# A nanobody interface with an AlpA family transcriptional regulator

The starting design was a 121-residue nanobody (VHH) that sat with all three CDR loops against an AlpA family transcriptional regulator from Pseudomonadota. All structures and binding outcomes here were predicted by computer, not measured.

Target sequence: MHQFDKLPDSAFVRQAQLLGSVLPFSGTTLWRMVKEAKFPSPVKLGAGVTAWRVGTVRAWLREREASAQKVVVGVDS

Starting nanobody: QVQLVESGGGMVQPGGSLRLSCAASGFTFEYINMHWVRRAPGKGPEWVSTIDSAGILTSYADSVEGRFTISRDNAKNTLYLQMNSLKPEDTALYYCAKEEVDIEKSTIGYWGQGTQVTVSS

Predicted complex (target, then binder):
Amino acid sequence: MHQFDKLPDSAFVRQAQLLGSVLPFSGTTLWRMVKEAKFPSPVKLGAGVTAWRVGTVRAWLREREASAQKVVVGVDS
Amino acid sequence: QVQLVESGGGMVQPGGSLRLSCAASGFTFEYINMHWVRRAPGKGPEWVSTIDSAGILTSYADSVEGRFTISRDNAKNTLYLQMNSLKPEDTALYYCAKEEVDIEKSTIGYWGQGTQVTVSS
């Protein structure tokens, strides 16, 4: 059971909570994707805290899942 | 290449309203936090408002809070600023700005050419 799956969309997560368990790539890859606008930009919560809204990350994941399913469905269609 | 094109400026009397638009292209707009920045005559840049990539989290400078509303339409790649109860102090060149992020650091890195707002009697 992933702890991320239990969080509400309104919660915030930091880099350490995403890498390895939610996102299958390195911190270097994460920031490259953010810089290249291939992953949503984080927000600042004050006091130097950089985080993502859980709902934003989930929307990105659903888009990636839908793209994978589209490839499979395209074969059926 | 990144392009930001502001429009909707003009002359208006105090107490009036204007809606600014910013058409964005050359990047994945829906993943990027966006800002409005203004530059009054003879002054440096002043941050006005910020909206997150999803259009859910907004923030405003104290001088405009309660009068201005930032919004975005990610399907149209467009950022908006609704300006109500305008004051002469709001007279400025208004810029749409794209946030740049590099390893946990954010800057307001790319600006359009701006649209002029003039509030006078």

Numbering is sequential along each chain and follows no antibody scheme. CDR1 lay along the target loop from Ala37 to Pro42, CDR2 rested on target Phe12 and Val43, and CDR3 met the helix carrying target Trp31 and Val34. Each step mutated the baseline, meaning the best design up to that point, and was compared with it.

## CDR1 and CDR3 on the target's loop and helix

Step 1 was Tyr31Phe/Glu99Val. Binder Tyr31 nestled against target Ala37, Lys38, Phe39, Pro40 and Trp60, hydrogen bonding to Ser41 through its backbone and to Glu63 through its hydroxyl. Binder Glu99 only grazed target Ser41 and Pro42. With the pair introduced, binding was predicted to weaken greatly. The variant could not be placed reliably on the target, and neither mutation could be blamed from this step alone.

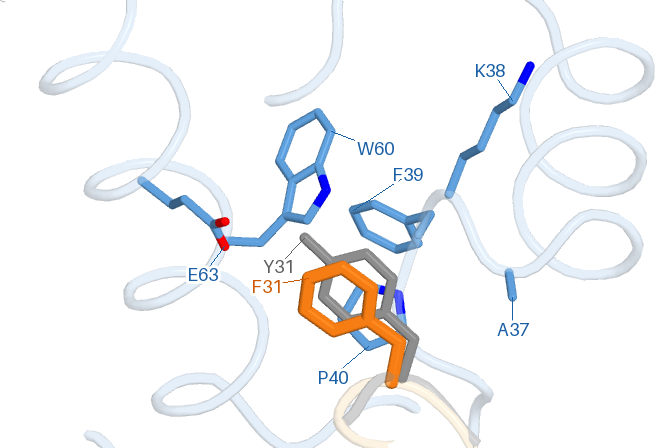
Tyr31Phe laid onto the earlier design's pose, with the old side chain gray, the new one orange and target residues Ala37 to Pro40, Trp60 and Glu63 blue. The close-ups each come from a single predicted structure, whose polar contacts are dashed; a bond that most other predictions lack is treated as absent in the text.

Step 2, Val101Trp, changed a CDR3 residue that touched target Trp31 and Val34. The mutant looked like a large improvement in predicted binding and became the baseline. Trp101 kept both contacts and also reached target Pro42, Lys44 and Thr50, although binder Glu104 lost its backbone hydrogen bond to Lys44. The broad indole probably covered a surface between helix and strands that valine was too small to span.

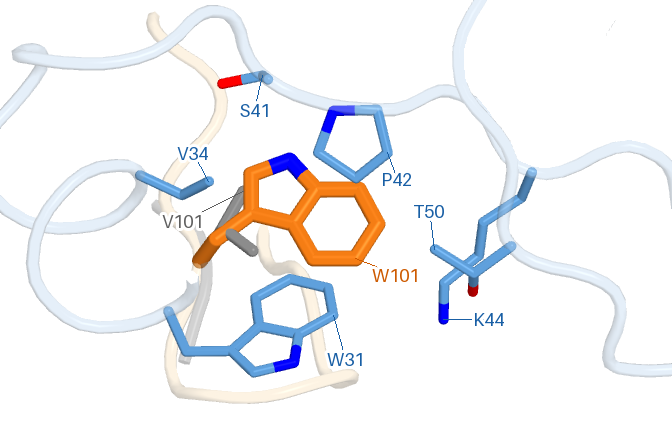
Val101Trp with target Trp31, Val34, Ser41, Pro42, Lys44 and Thr50.

Step 3 was Glu104Pro, at a CDR3 glutamate that hydrogen bonded to target Gln15 and leaned on target Trp31. In the prediction, it underperformed the baseline. Proline made no lasting contact, and new links elsewhere did not compensate: a salt bridge from binder Asp102 to target Lys35 and a hydrogen bond from binder Ser106 to target Lys44. The cost may have come from the lost glutamate contacts or from proline's constraint on the loop backbone.

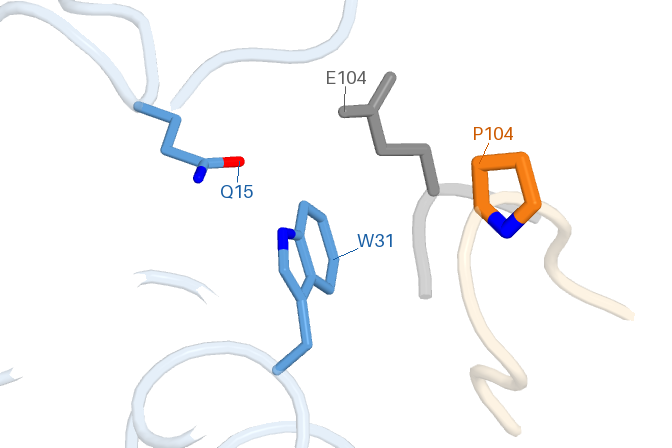
Glu104Pro with target Gln15 and Trp31.

Step 4, Trp101Tyr/Ser106Thr, replaced the indole spanning helix and strands along with a serine that brushed target Lys44. Predicted affinity was severely compromised. No dependable pose emerged, so the contacts offered no explanation and the two effects could not be separated.

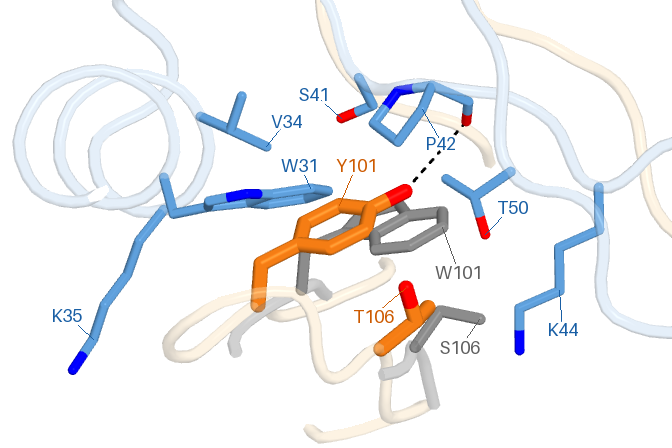
Trp101Tyr/Ser106Thr with target Trp31, Val34, Lys35, Pro42, Lys44 and Thr50.

Step 5 was Tyr31Val/Glu104Ile, changing the ring against the target loop and Trp60, and the glutamate against target Gln15 and Trp31. When both went into the binder, predicted affinity fell sharply, and the binding geometry became uncertain. Short, branched valine may have covered too little of the loop, and isoleucine's side chain could not bond to Gln15, but either mutation might have dominated.

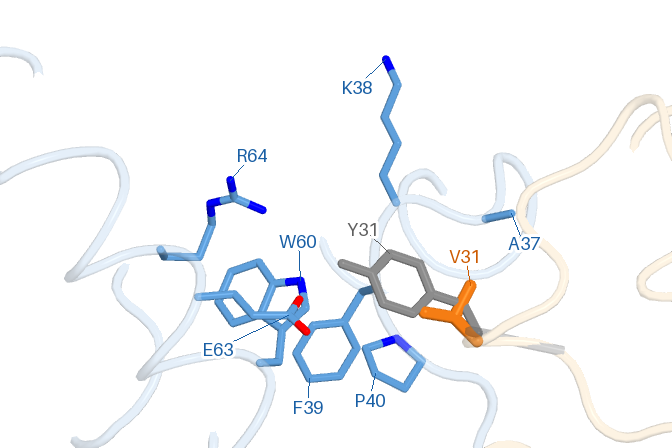
Tyr31Val laid onto the earlier design's pose, with target Ala37 to Pro40, Trp60, Glu63 and Arg64.

Step 6 was Tyr31Phe/Ile103Met. Binder Tyr31 still had its original contacts, including the bond to target Glu63, while Ile103 in CDR3 lay on target Trp31. The variant's predicted grip tightened, and both mutations joined the baseline. Phe31 kept the ring packing and the backbone bonds to target Ser41, giving up only the Glu63 bond, and Met103 stayed on target Trp31. These contacts did not reveal which mutation helped. The hydroxyl did appear dispensable, casting suspicion on Glu99Val in step 1, though the background there was different.

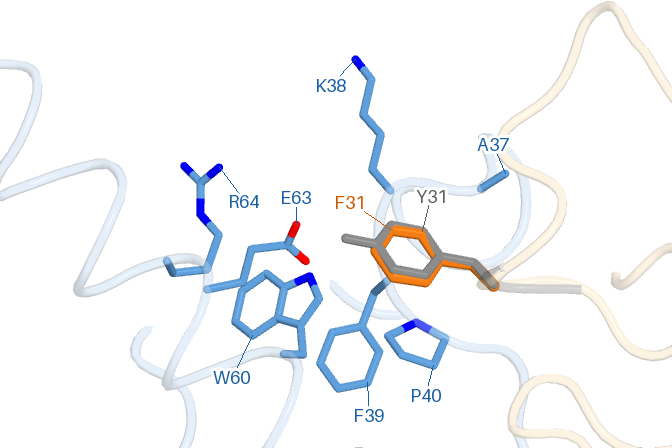
Tyr31Phe with target Ala37 to Pro40, Trp60, Glu63 and Arg64.

## Around target Pro40 and Pro42

Step 7 was Asn33Trp/Ser106Ala. Asn33 in CDR1 hydrogen bonded to the backbone of target Pro42, whereas binder Ser106 hardly met target Lys44. With these mutations introduced, binding was expected to weaken greatly, and no trustworthy pose was found. Trading a small hydrogen-bonding amide for a bulky ring was a plausible cause, but this step did not isolate it.

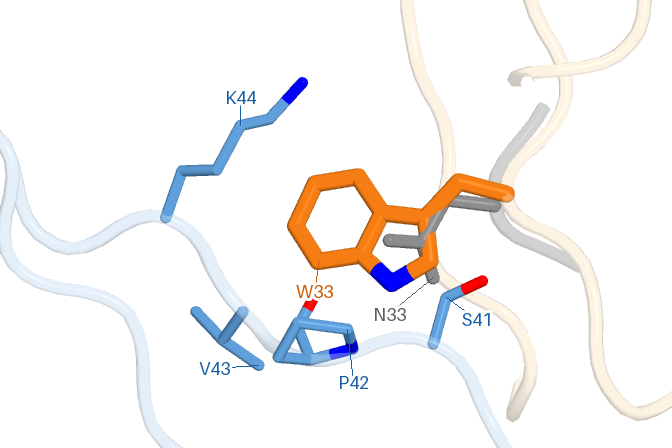
Asn33Trp with target Ser41, Pro42, Val43 and Lys44.

Step 8 made Trp101Tyr alone, where the tryptophan touched target Trp31, Val34, Pro42, Lys44 and Thr50. The mutant looked like a major setback for predicted binding. Tyrosine kept the first three partners, added target Ser41 and hydrogen bonded to the Pro42 backbone, but no longer reached Lys44 or Thr50. Elsewhere, binder Asp52 gained contact with target Val43, and binder Glu104 lost its bond to target Gln15. The new contacts were apparently a poor exchange for the indole's reach.

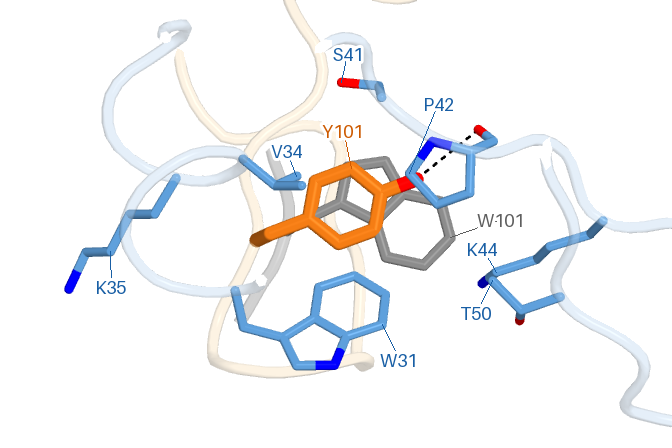
Trp101Tyr with target Trp31, Val34, Lys35, Ser41, Pro42, Lys44 and Thr50.

Step 9, Trp101His, put a smaller, more polar ring on the same patch. Its computed binding fell short of the baseline's. Histidine touched only target Val34 and Pro42, and the bond from binder Glu104 to target Gln15 was again lost. An aromatic ring alone did not seem sufficient here.

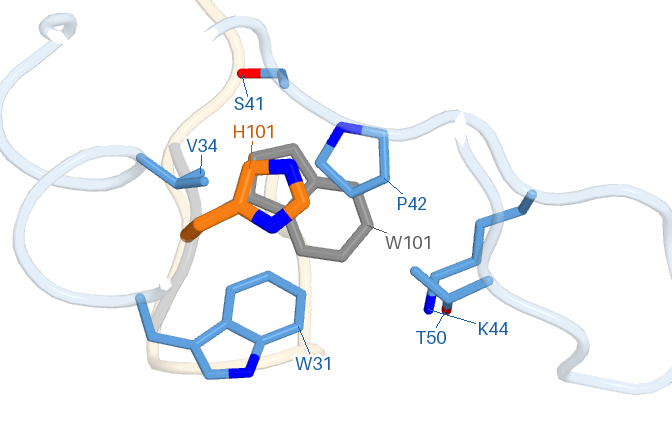
Trp101His with target Trp31, Val34, Ser41, Pro42, Lys44 and Thr50.

Step 10 was Phe31Arg, at the CDR1 ring lying against target Ala37 to Pro40 and Trp60. Predicted affinity was badly compromised. Arginine kept the backbone bonds to target Ser41, formed a salt bridge with target Glu63 and bonded to the backbone of target Ala37, while binder Thr28 lost its own bond to that backbone. Contact with target Phe39 and Trp60 disappeared, suggesting that packing against these aromatic residues mattered more than the added polar links.

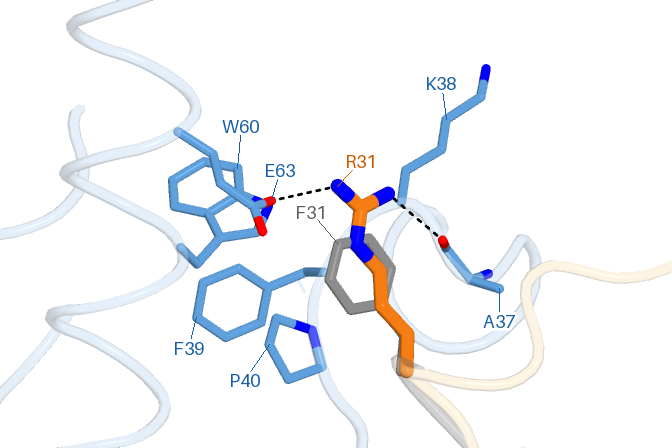
Phe31Arg with target Ala37 to Pro40, Trp60 and Glu63.

## The CDR3 patch at target Trp31

Step 11, Trp101Leu, placed an aliphatic side chain where the indole stretched from target Trp31 to Lys44 and Thr50. When leucine went in, modelled affinity fell steeply. It touched target Val34, Ser41 and Pro42 but missed both ends of the patch, and binder Glu104 lost its bond to target Gln15. Hydrophobicity without tryptophan's size and flat shape seemed inadequate.

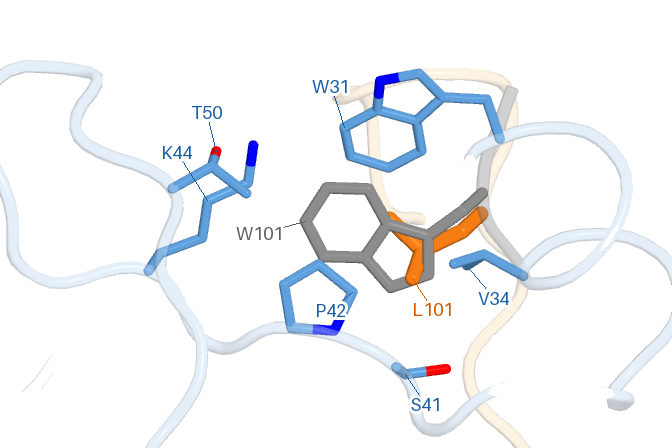
Trp101Leu with target Trp31, Val34, Ser41, Pro42, Lys44 and Thr50.

Step 12 was Met103Trp, at a residue whose only partner was target Trp31. The predicted grip neither tightened nor loosened appreciably, so Met103 stayed. The tryptophan kept that contact and added target Gly27 and Thr28. This position seemed to have room for bulk, but the wider contact brought no evident benefit.

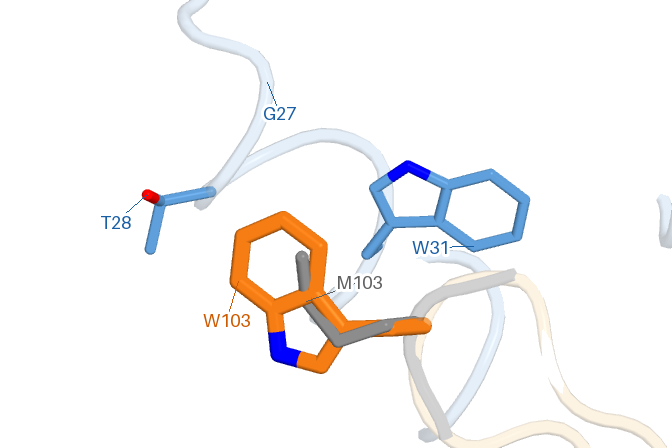
Met103Trp with target Gly27, Thr28 and Trp31.

Step 13, Trp101Ser, swapped the ring on target Trp31, Val34, Pro42, Lys44 and Thr50 for a small polar group. With serine introduced, binding was predicted to become far weaker. The complex had no convincing arrangement, plausibly because serine could supply almost none of the indole's packing.

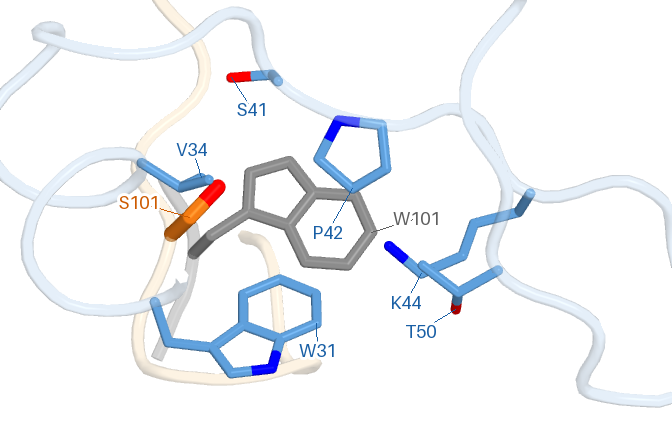
Trp101Ser with target Trp31, Val34, Ser41, Pro42, Lys44 and Thr50.

## CDR2 on target Phe12 and Val43

Step 14 was Leu57Asp, at the leucine resting on target Phe12 and Val43. The mutant looked like a move backward in predicted binding. Aspartate formed a salt bridge with target Arg53 but left both nonpolar partners. Charged groups must shed water to pair, so the bridge probably returned less than the lost hydrophobic contact had provided.

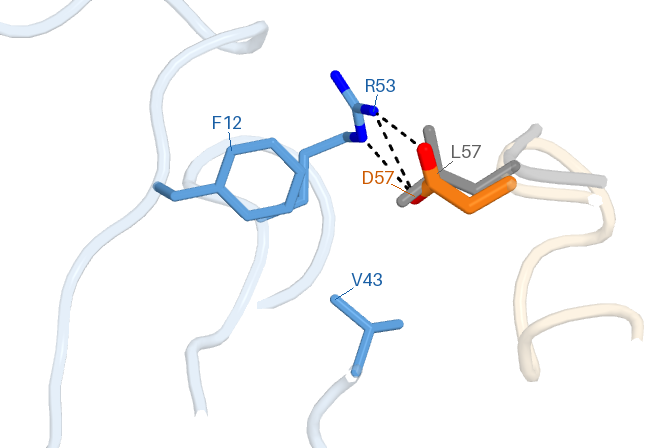
Leu57Asp with target Phe12, Val43 and Arg53.

Step 15, Leu57Trp/Glu104Gln, changed the same leucine and the glutamate that, in this baseline, touched target Trp31, bonded to Gln15 and made a backbone bond to Lys44. The pair was computed to underperform the baseline. Trp57 met the same target residues as leucine had, and Gln104 retained only the Trp31 contact. Binder Met103 came off target Trp31, while binder Asp102 gained a salt bridge to target Lys35. The lost CDR3 contacts offered one explanation, though the bulk of Trp57 could also have contributed.

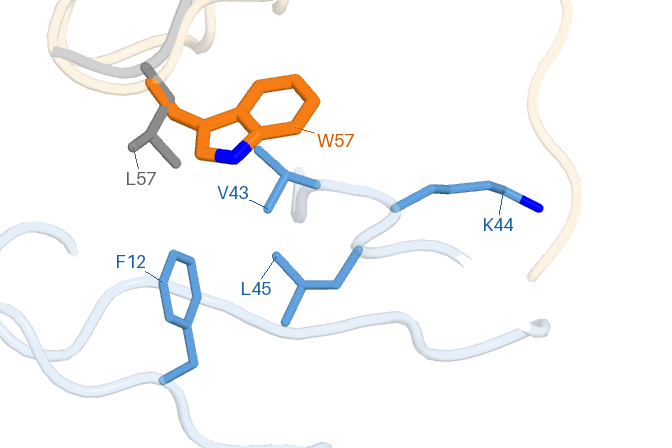
Leu57Trp with target Phe12, Val43, Lys44 and Leu45.

## The target's Glu63 helix and neighbouring loop

Step 16 was Glu30Arg in CDR1. The glutamate had no persistent contact, although in the starting design it had lain near target Glu63. Predicted affinity improved, and the mutation was carried into the baseline. Arg30 formed a salt bridge with Glu63, probably replacing a repulsion with an attraction. Unlike the bridges from binder positions 31 and 57, this one sacrificed no packing.

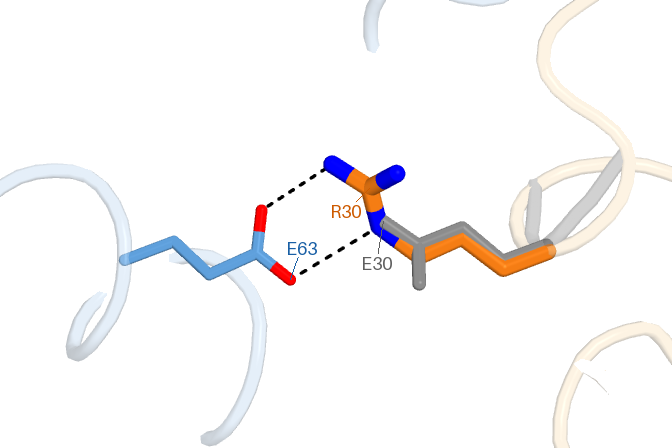
Glu30Arg with target Glu63.

Step 17 made Trp101Tyr in the Arg30 background, where the indole still covered target Trp31, Val34, Pro42, Lys44 and Thr50. When tyrosine went in, predicted affinity fell. As in step 8, it gained target Ser41 and a bond to the Pro42 backbone but lost Lys44 and Thr50, and binder Glu104 let go of target Gln15. The advantage of the larger ring seemed to hold in both backgrounds.

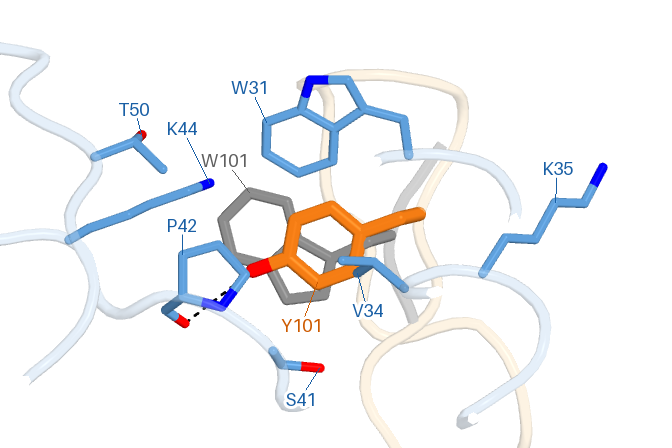
Trp101Tyr with target Trp31, Val34, Lys35, Ser41, Pro42, Lys44 and Thr50.

Step 18 was Ser53Met, at a CDR2 serine in glancing contact with target Pro40, Ser41 and Thr56. The variant's modelled grip loosened. Methionine settled against Pro40 and Thr56, so the contacts alone did not explain the decline. The long, flexible side chain may have fitted awkwardly.

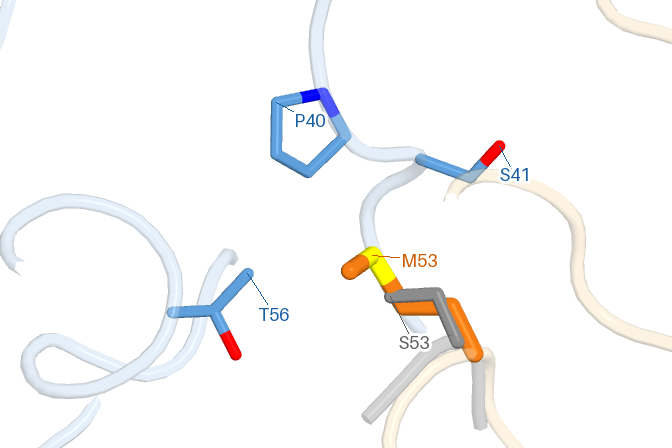
Ser53Met with target Pro40, Ser41 and Thr56.

Step 19, Asn33Phe, replaced the amide that bonded to the backbone of target Pro42. With phenylalanine introduced, binding was predicted to weaken greatly, and the nanobody had no reliable placement. The ring could not make that hydrogen bond and may have crowded the target backbone, a reading that also fitted the Asn33Trp pair in step 7.

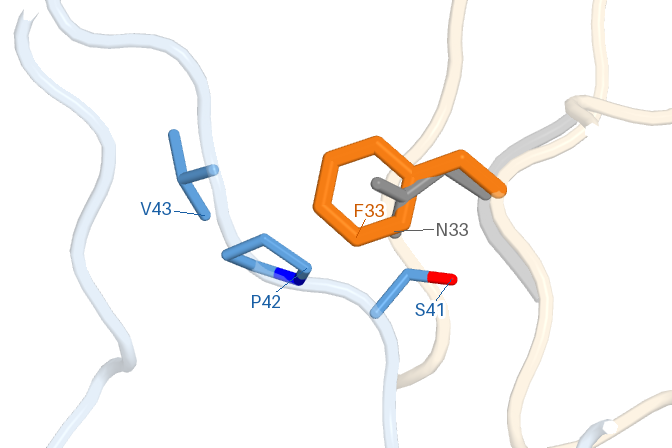
Asn33Phe with target Ser41, Pro42 and Val43.

## The whole interface

The best design came from step 16 and carried Glu30Arg/Tyr31Phe/Val101Trp/Ile103Met. Its predicted binding was far better than the starting design's, and its interface was modelled with confidence.

Final nanobody: QVQLVESGGGMVQPGGSLRLSCAASGFTFRFINMHWVRRAPGKGPEWVSTIDSAGILTSYADSVEGRFTISRDNAKNTLYLQMNSLKPEDTALYYCAKEEWDMEKSTIGYWGQGTQVTVSS

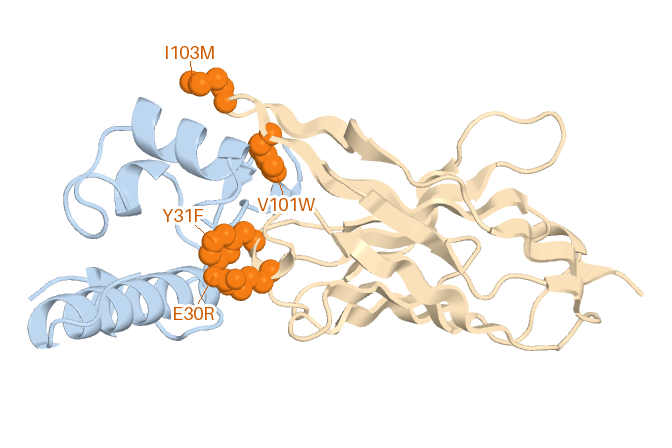
The whole final complex, with the target pale blue, the binder pale orange and the side chains that differ from the start as orange spheres.

The predictions favored two aromatic anchors on the binder. Tryptophan at 101 spanned target Trp31, Val34, Pro42, Lys44 and Thr50, and every smaller residue tried there did worse. Phenylalanine at 31 lay against the target's Ala37 to Pro40 loop and Trp60, with its backbone bonded to Ser41 and no apparent need for a hydroxyl.

Around these anchors, the favored binder had arginine at 30 facing target Glu63, a small hydrogen-bonding asparagine at 33 for the target Pro42 backbone, nonpolar leucine at 57 on target Phe12 and Val43, and glutamate at 104 for target Gln15. Binder position 103 accepted methionine or tryptophan against target Trp31.

The predictions argued against large side chains at binder positions 33 and 53, proline at 104 and, less directly, valine at 99. Above all, they disfavored giving up hydrophobic packing to gain a hydrogen bond or salt bridge. The salt bridge that helped came from a position with no packing to lose.